Interviewer: The target is glyoxalase from Streptomyces: MAVLKTYARLWTDDLDQALPLLEELTGEEPHLRLAFEQVALAAVGNFLVIAGPAEERARYSHASATVVVDDLDALLATLTSAGATVTTPTTGGPTGRFLYARHADGAEIEYVEWTPELVRRIIPG

The starting nanobody, numbered sequentially along its chain, is: QLQLVESGGGLVQAGGSMRLSCAASRNTGDGTAGWHRQAPGKQRELVAKIFKDLTDYADSVKGRFTISRDNTKNTVYLQMNSLKVEDTAVYYCAAFDVEDLEEYWGQGTQVTVSS

Predicted structure:
């Protein structure tokens, strides 16, 4: 089990207004851009921007990060052994499968296993 | 452009069964797909979704509905058993395409459950 990528989460009203600064700071263009439910998502560098009406994006504000792993089942076993609590059980999403977990220290993180196609597209090597 | 076409809807008596099909115009890979429904005067709601072997259902349909996928036919199915009048709605297929990461929707198929 390996962590492939970690994103800091940002929340905004409008994706197109938020992206130019992040592109300038990172020197990169977004490598992911998609809509999910009632929010728009974009990934640039190690930022994940969650855009939409305040009520809709607030549903995602309890988790500070999104962490991509190569084996979500192995990750869950490790988290459970360390005393974490699953707050959203494993389910399908736009990029693969994901869960939310609160660590024993209170940090809440989205853990994602991307599809093989997406890993190959975005992760070096 | 990915196209999704639902079929299998119609009129059915309460207690009956019906299977909906959602044919995709090309392979969508292992992306998440699902069925949603919208009853008159209500908001659209998720009914079931599938990602590989992982399935998830709305509480109102658990034990009665089964979602399945046949990637060799680019088709997602919804088997609906023990139908109730409350299941009357327009049913929409939705899927994410792993190549472009866009969510695509069908035009919807009417399911009417009569008492």
């Amino acid at each position: 089990m390996a962590v492939l990528k970690t994103y800091a989460r940002l929340w905004t009203d409008d994706l197109d207004q938020a992206l130019p600064l992040l592109e300038e700071l990172t020197g990169e263009e977004p490598h992911l851009r998609l809509a999910f439910e009632q929010v728009a998502l974009a990934a640039v560098g190690n930022f994940l921007v969650i855009a939409g009406p305040a009520e809709e994006r607030a549903r995602y504000s309890h988790a500070s990060a999104t962490v991509v792993v190569d084996d979500l089942d192995a990750l869950l076993a490790t988290l459970t052994s360390a005393g974490a609590t699953v707050t959203t059980p494993t389910t399908g999403g736009p990029t693969g499968r994901f869960l939310y977990a609160r660590h024993a220290d209170g940090a809440e993180i989205e853990y994602v296993e991307w599809t093989p196609e997406l890993v190959r597209r975005i992760i070096p090597g | 452009q990915l196209q999704l076409v639902e079929s299998g809807g119609g009129l059915v008596q309460a207690g009956g069964s019906m299977r909906l099909s959602c044919a995709a115009s090309r392979n969508t890979g292992d992306g998440t797909a699902g069925w949603h429904r919208q009853a008159p005067g209500k908001q659209r709601e998720l009914v079931a979704k599938i990602f590989k072997d992982l399935t998830d259902y709305a509480d109102s349909v658990k034990g009665r509905f089964t979602i399945s996928r046949d990637n060799t036919k680019n088709t997602v199915y919804l088997q609906m058993n023990s139908l109730k009048v409350e299941d009357t709605a327009v049913y929409y297929c939705a899927a994410f395409d792993v190549e472009d990461l866009e969510e695509y929707w069908g035009q919807g198929t009417q399911v009417t459950v009569s008492s």

Designer: All structures and binding effects here are computed predictions, not experimental measurements.

Interviewer: If we swap in L54V/L101I, does the binder hold the target any differently?

Designer: Yes, its predicted hold is far weaker. Binder L54 originally rests on target T90 and T91, and binder L101 on target L32 and L34. The variant has no reliable placement. Both replacements branch closer to the backbone and may fit poorly, but their effects can't be separated.

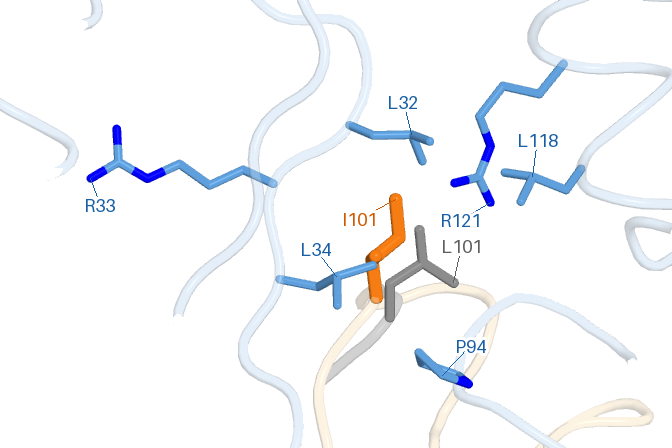
L101I is overlaid on the parent's pose near target L32, L34 and P94, with the old side chain gray, the new one orange and target residues blue. Dashes in these pictures mark polar contacts in a single prediction; some don't hold up in repeat predictions, and the text doesn't count them.

Interviewer: Is K49S, in CDR2, likely to strengthen binding?

Designer: No, predicted binding falls sharply. Binder K49 lies against target T91, hydrogen-bonding to it and to the G92 backbone. With serine, the binding position becomes uncertain, plausibly because it is too short to reach those partners.

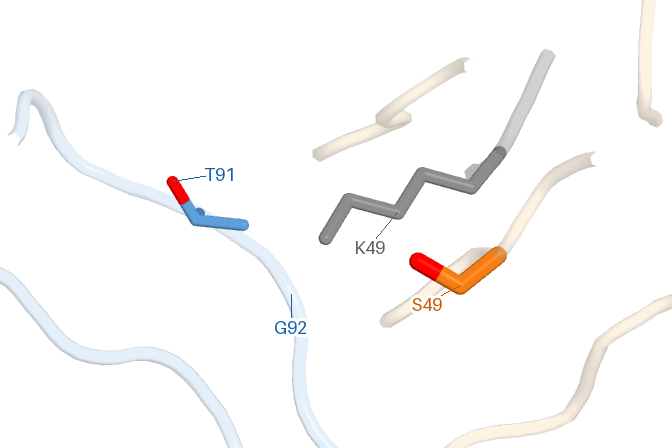
K49S is shown with target T91 and G92.

Interviewer: Could F51G/L54H boost affinity?

Designer: No, expected affinity is much lower, and no clear pose emerges. Glycine removes the ring that binder F51 sets against target G92, G96, R97 and T115, while histidine makes binder position 54 more polar. Either could be responsible.

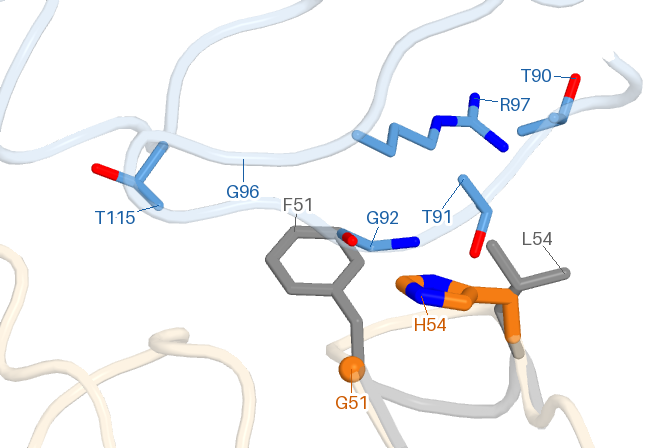
F51G/L54H is overlaid on the parent's pose beside target T90, T91, G92, G96, R97 and T115.

Interviewer: Does E102G, in CDR3, change the hold?

Designer: Not really; the prediction is about the same. Neither residue touches the target consistently, which may explain the tolerance. Binder F96 picks up contact with target G93, but the parent sequence stays unchanged.

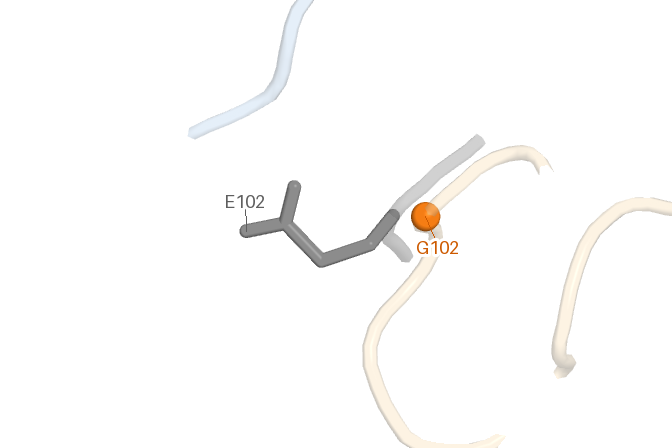
E102G is shown in close-up on the binder.

Interviewer: Is K49A/L54Q likely to tighten binding?

Designer: No, it is predicted to weaken greatly, with no dependable pose. Alanine cannot supply the lysine's hydrogen bonds to target T91 and G92. That echoes K49S, although replacing the binder's leucine with polar glutamine may also contribute.

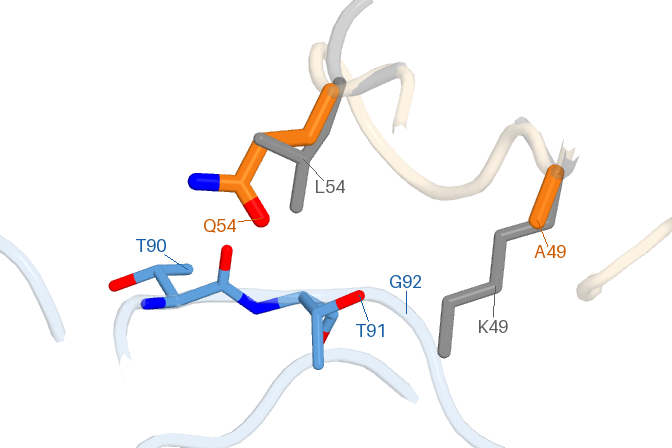
K49A/L54Q is overlaid on the parent's pose near target T90, T91 and G92.

Interviewer: Could T32P/K49H raise affinity?

Designer: No, computed affinity drops steeply, and the new contacts are uncertain. Binder T32, in CDR1, touches target G92 and hydrogen-bonds to the G93 backbone. Proline lacks its hydroxyl and constrains the loop, while histidine lacks lysine's reach, so both may disturb the grip on this stretch.

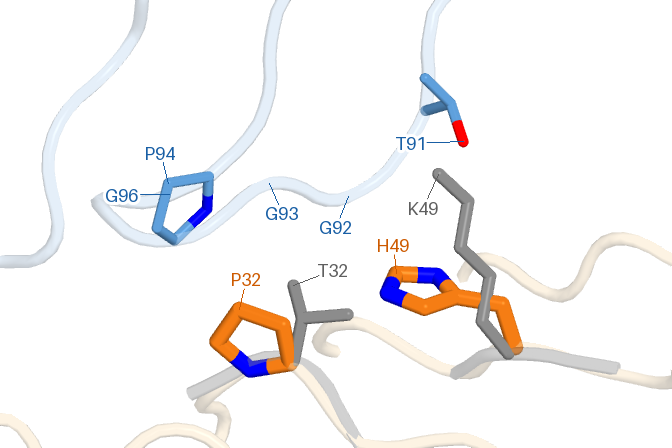
T32P/K49H is overlaid on the parent's pose beside target T91, G92, G93 and P94.

Interviewer: With F96G/E99R, does the binder hold on differently?

Designer: Yes, it is predicted to lose much of its hold. Binder F96 sits against target F36 and P94, and the binder's E99 backbone hydrogen-bonds to target R121. The variant can't be placed reliably. Losing the ring could leave a gap, and arginine might repel target R121.

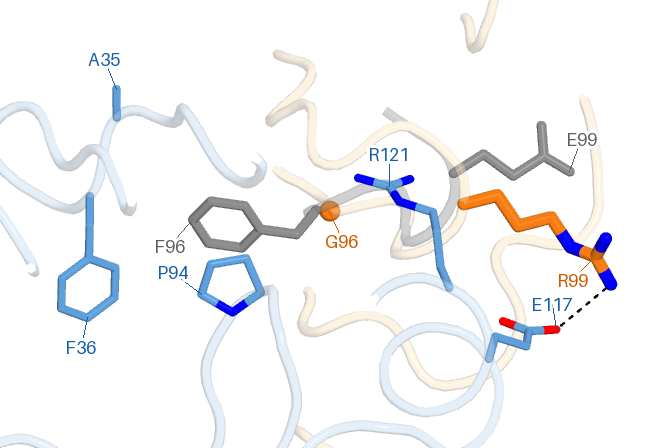
F96G/E99R is shown with target F36, P94, E117 and R121.

Interviewer: Is F51Y likely to strengthen binding?

Designer: Yes, the predicted gain is large, and F51Y enters the parent sequence. Tyrosine meets the same target residues as phenylalanine: G92, G96, R97 and T115. Its hydroxyl may suit this partly polar patch, but no new hydrogen bond appears, so the contacts don't explain the gain.

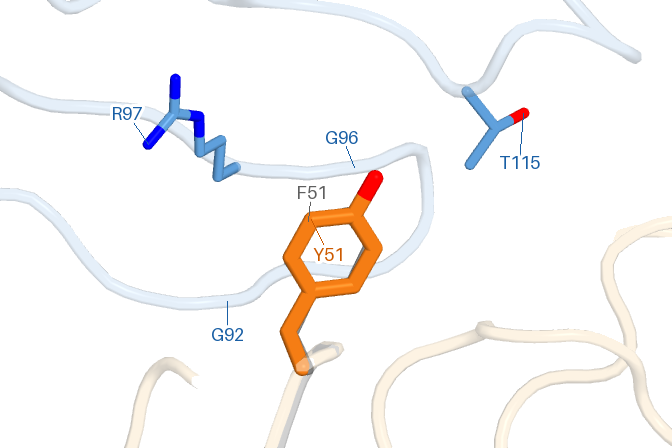
F51Y is shown with target G92, G96, R97 and T115.

Interviewer: Could T32V boost affinity?

Designer: No, predicted binding stays level, so threonine remains. Valine touches target G93 instead of G92 and loses the hydrogen bond, suggesting that bond is dispensable. Meanwhile, contact with target L34 passes from binder L101 to F96.

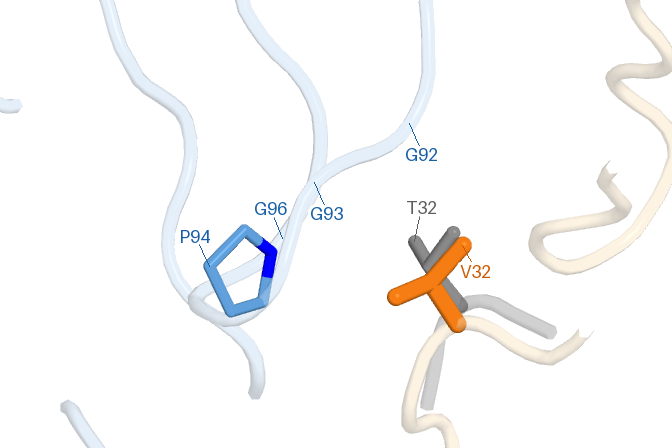
T32V is shown with target G92, G93, P94 and G96.

Interviewer: Does swapping in Y51H alter the hold?

Designer: Yes, the modelled hold is much weaker. Histidine keeps target G92, G96 and R97 but misses T115. Binder D56 also loses its hydrogen bond to target T91, though binder F96 gains target G93. The smaller, more polar ring probably covers this patch less well.

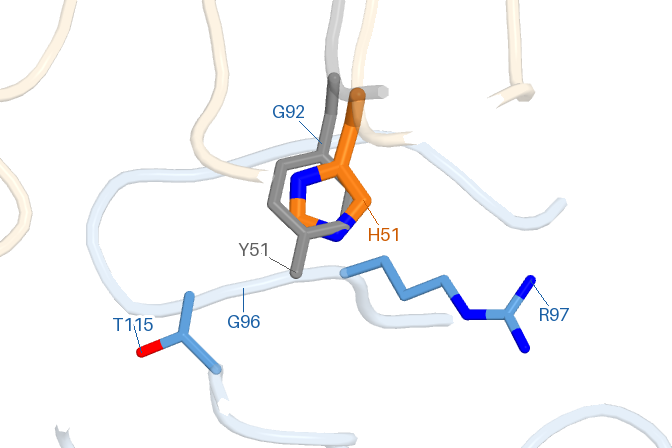
Y51H is shown with target G92, G96, R97 and T115.

Interviewer: Is Y51K/D56E likely to improve binding?

Designer: No, predicted binding is far worse, with no trustworthy pose. Lysine replaces a ring with a positive charge near target R97, and the longer glutamate may misalign the hydrogen bond to target T91. This round can't distinguish those possibilities.

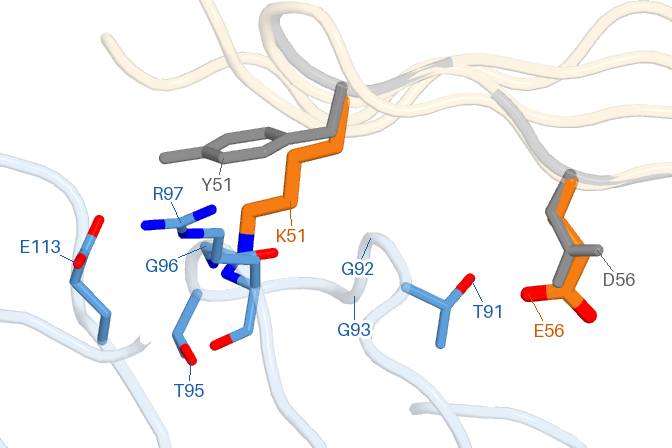
Y51K/D56E is overlaid on the parent's pose near target T91, G92, G96, R97 and E113.

Interviewer: Could Y51G/L54M increase affinity?

Designer: No, expected affinity falls a long way, and the binder's placement is unclear. Methionine is still hydrophobic, whereas glycine removes the whole ring. Given Y51H, I suspect the missing ring, though neither substitution is isolated.

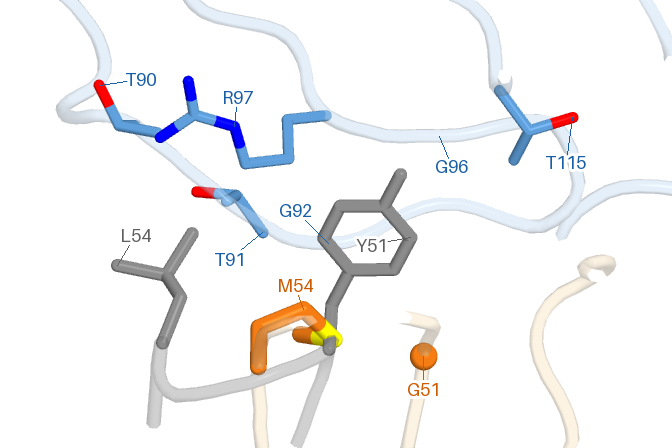
Y51G/L54M is shown with target T90, T91, G92, G96, R97 and T115.

Interviewer: If we swap in T32Y/V98L, does the hold change?

Designer: Yes, it is predicted to hold better, and both substitutions join the parent sequence. Binder Y32 gives up threonine's hydrogen bond but spreads across target F36, G92, G93 and P94. Glycines leave backbone exposed, which can suit a flat ring.

Binder V98 touches target E117 in the parent, whereas L98 reaches target T115 and L118 and hydrogen-bonds through its backbone to R121. Binder E99 loses its own bond to that arginine. Binder F96 also gains target L34, and binder E103 meets target F36. This round alone can't divide the credit.

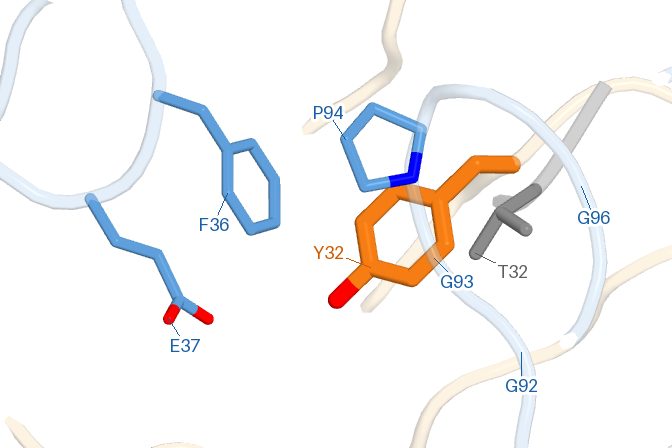
T32Y is shown with target F36, G92, G93 and P94.

Interviewer: Is E99N/E103Q likely to strengthen binding?

Designer: Yes, predicted binding improves, and both are carried forward. Binder position 99 has no lasting contact before or after. Binder Q103 stays against target F36 and adds hydrogen bonds to E37, including its backbone, while binder L98 loses target L118. Unlike glutamate, glutamine can donate hydrogen bonds and doesn't repel an acid. That is a plausible cause, though removing the charge at 99 may matter too.

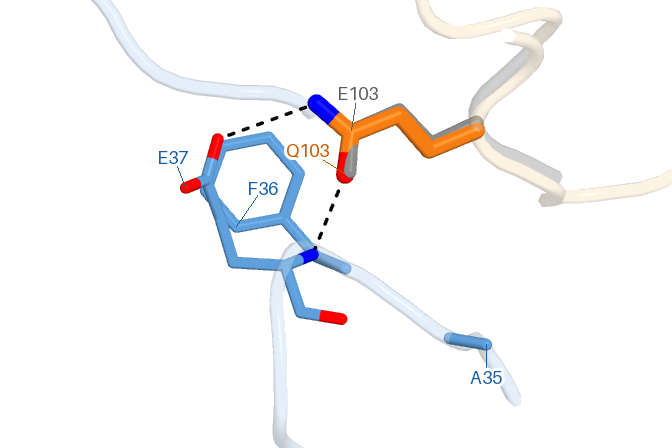
E103Q is shown with target A35, F36 and E37.

Interviewer: Could L54S boost affinity?

Designer: No, it reduces predicted binding. Binder L54 now rests on target T91 and R97, whereas serine only grazes T91 and G92. Binder L98 regains target L118, but that apparently doesn't make up for the lost nonpolar bulk.

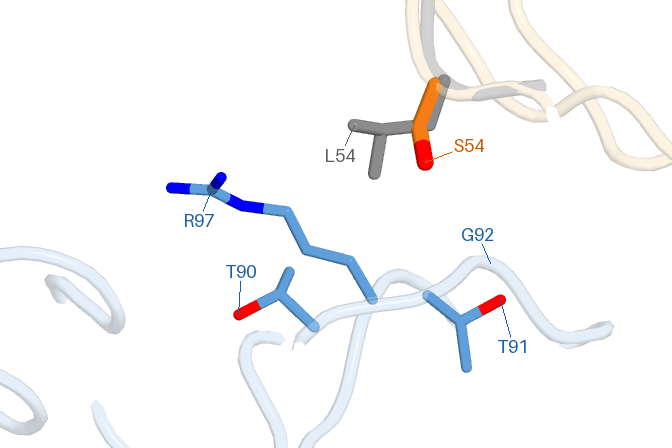
L54S is shown with target T90, T91, G92 and R97.

Interviewer: Does the Y32V/N99D variant hold on any differently?

Designer: Yes, its computed hold is far weaker. Valine retains target F36 and G93 but loses G92 and P94. Binder Y51 also loses target T115, and binder L101 loses target L34. Aspartate at 99 adds a charge but, like asparagine, makes no consistent contact.

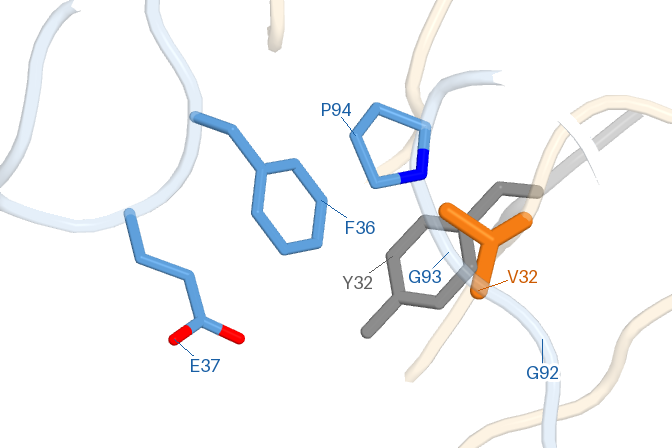
Y32V is shown with target F36, E37, G92, G93 and P94.

Interviewer: Is Y32V alone likely to strengthen binding?

Designer: No, the predicted loss is large. Valine again misses target G92 and P94, and binder L101 loses target L34, so N99D isn't needed for a steep decline. Since valine roughly matches threonine in the earlier parent, the advantage here probably comes from tyrosine's broad ring.

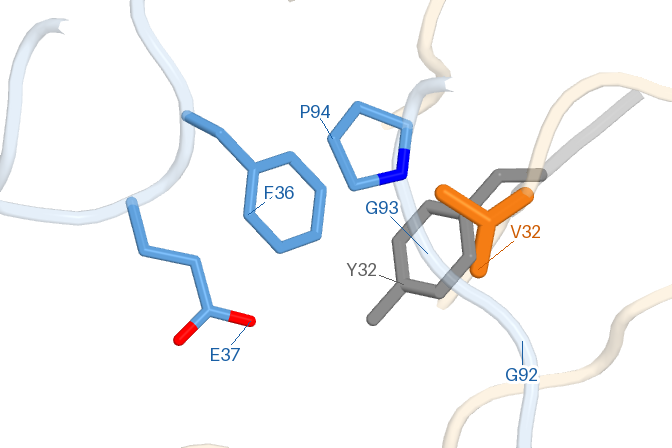
Y32V is shown beside target F36, E37, G92, G93 and P94.

Interviewer: Which design comes out best overall?

Designer: The one carrying T32Y/F51Y/V98L/E99N/E103Q. It has a confidently modelled interface and is predicted to bind far better than the start. Its sequence is: QLQLVESGGGLVQAGGSMRLSCAASRNTGDGYAGWHRQAPGKQRELVAKIYKDLTDYADSVKGRFTISRDNTKNTVYLQMNSLKVEDTAVYYCAAFDLNDLEQYWGQGTQVTVSS

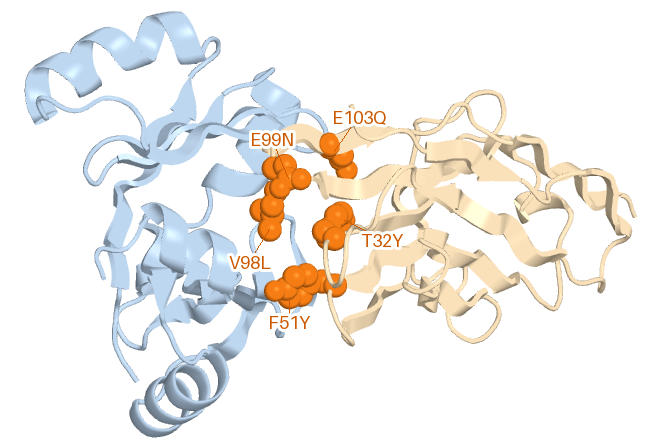
The whole final complex is shown with the target pale blue, the binder pale orange and side chains that differ from the start as orange spheres.

Interviewer: What does this target want from a binder?

Designer: The predictions favor tyrosines at binder positions 32 and 51, covering the target's glycine-rich stretch from G92 to G96 and reaching F36 and T115. Around target T91, they favor a long hydrogen-bond donor at binder K49 and nonpolar bulk at L54, with D56 supplying further hydrogen bonding.

In CDR3, the favored design sets hydrophobic F96 and L101 against the target's L32, L34 and F36 patch, binder L98 against target T115, and the neutral amide of binder Q103 beside target E37. Those preferences are less certain because they come from paired substitutions. Binder position 102 tolerates glycine.

The predictions argue against shortening binder K49, shrinking L54 to serine, or trading either tyrosine for a smaller side chain.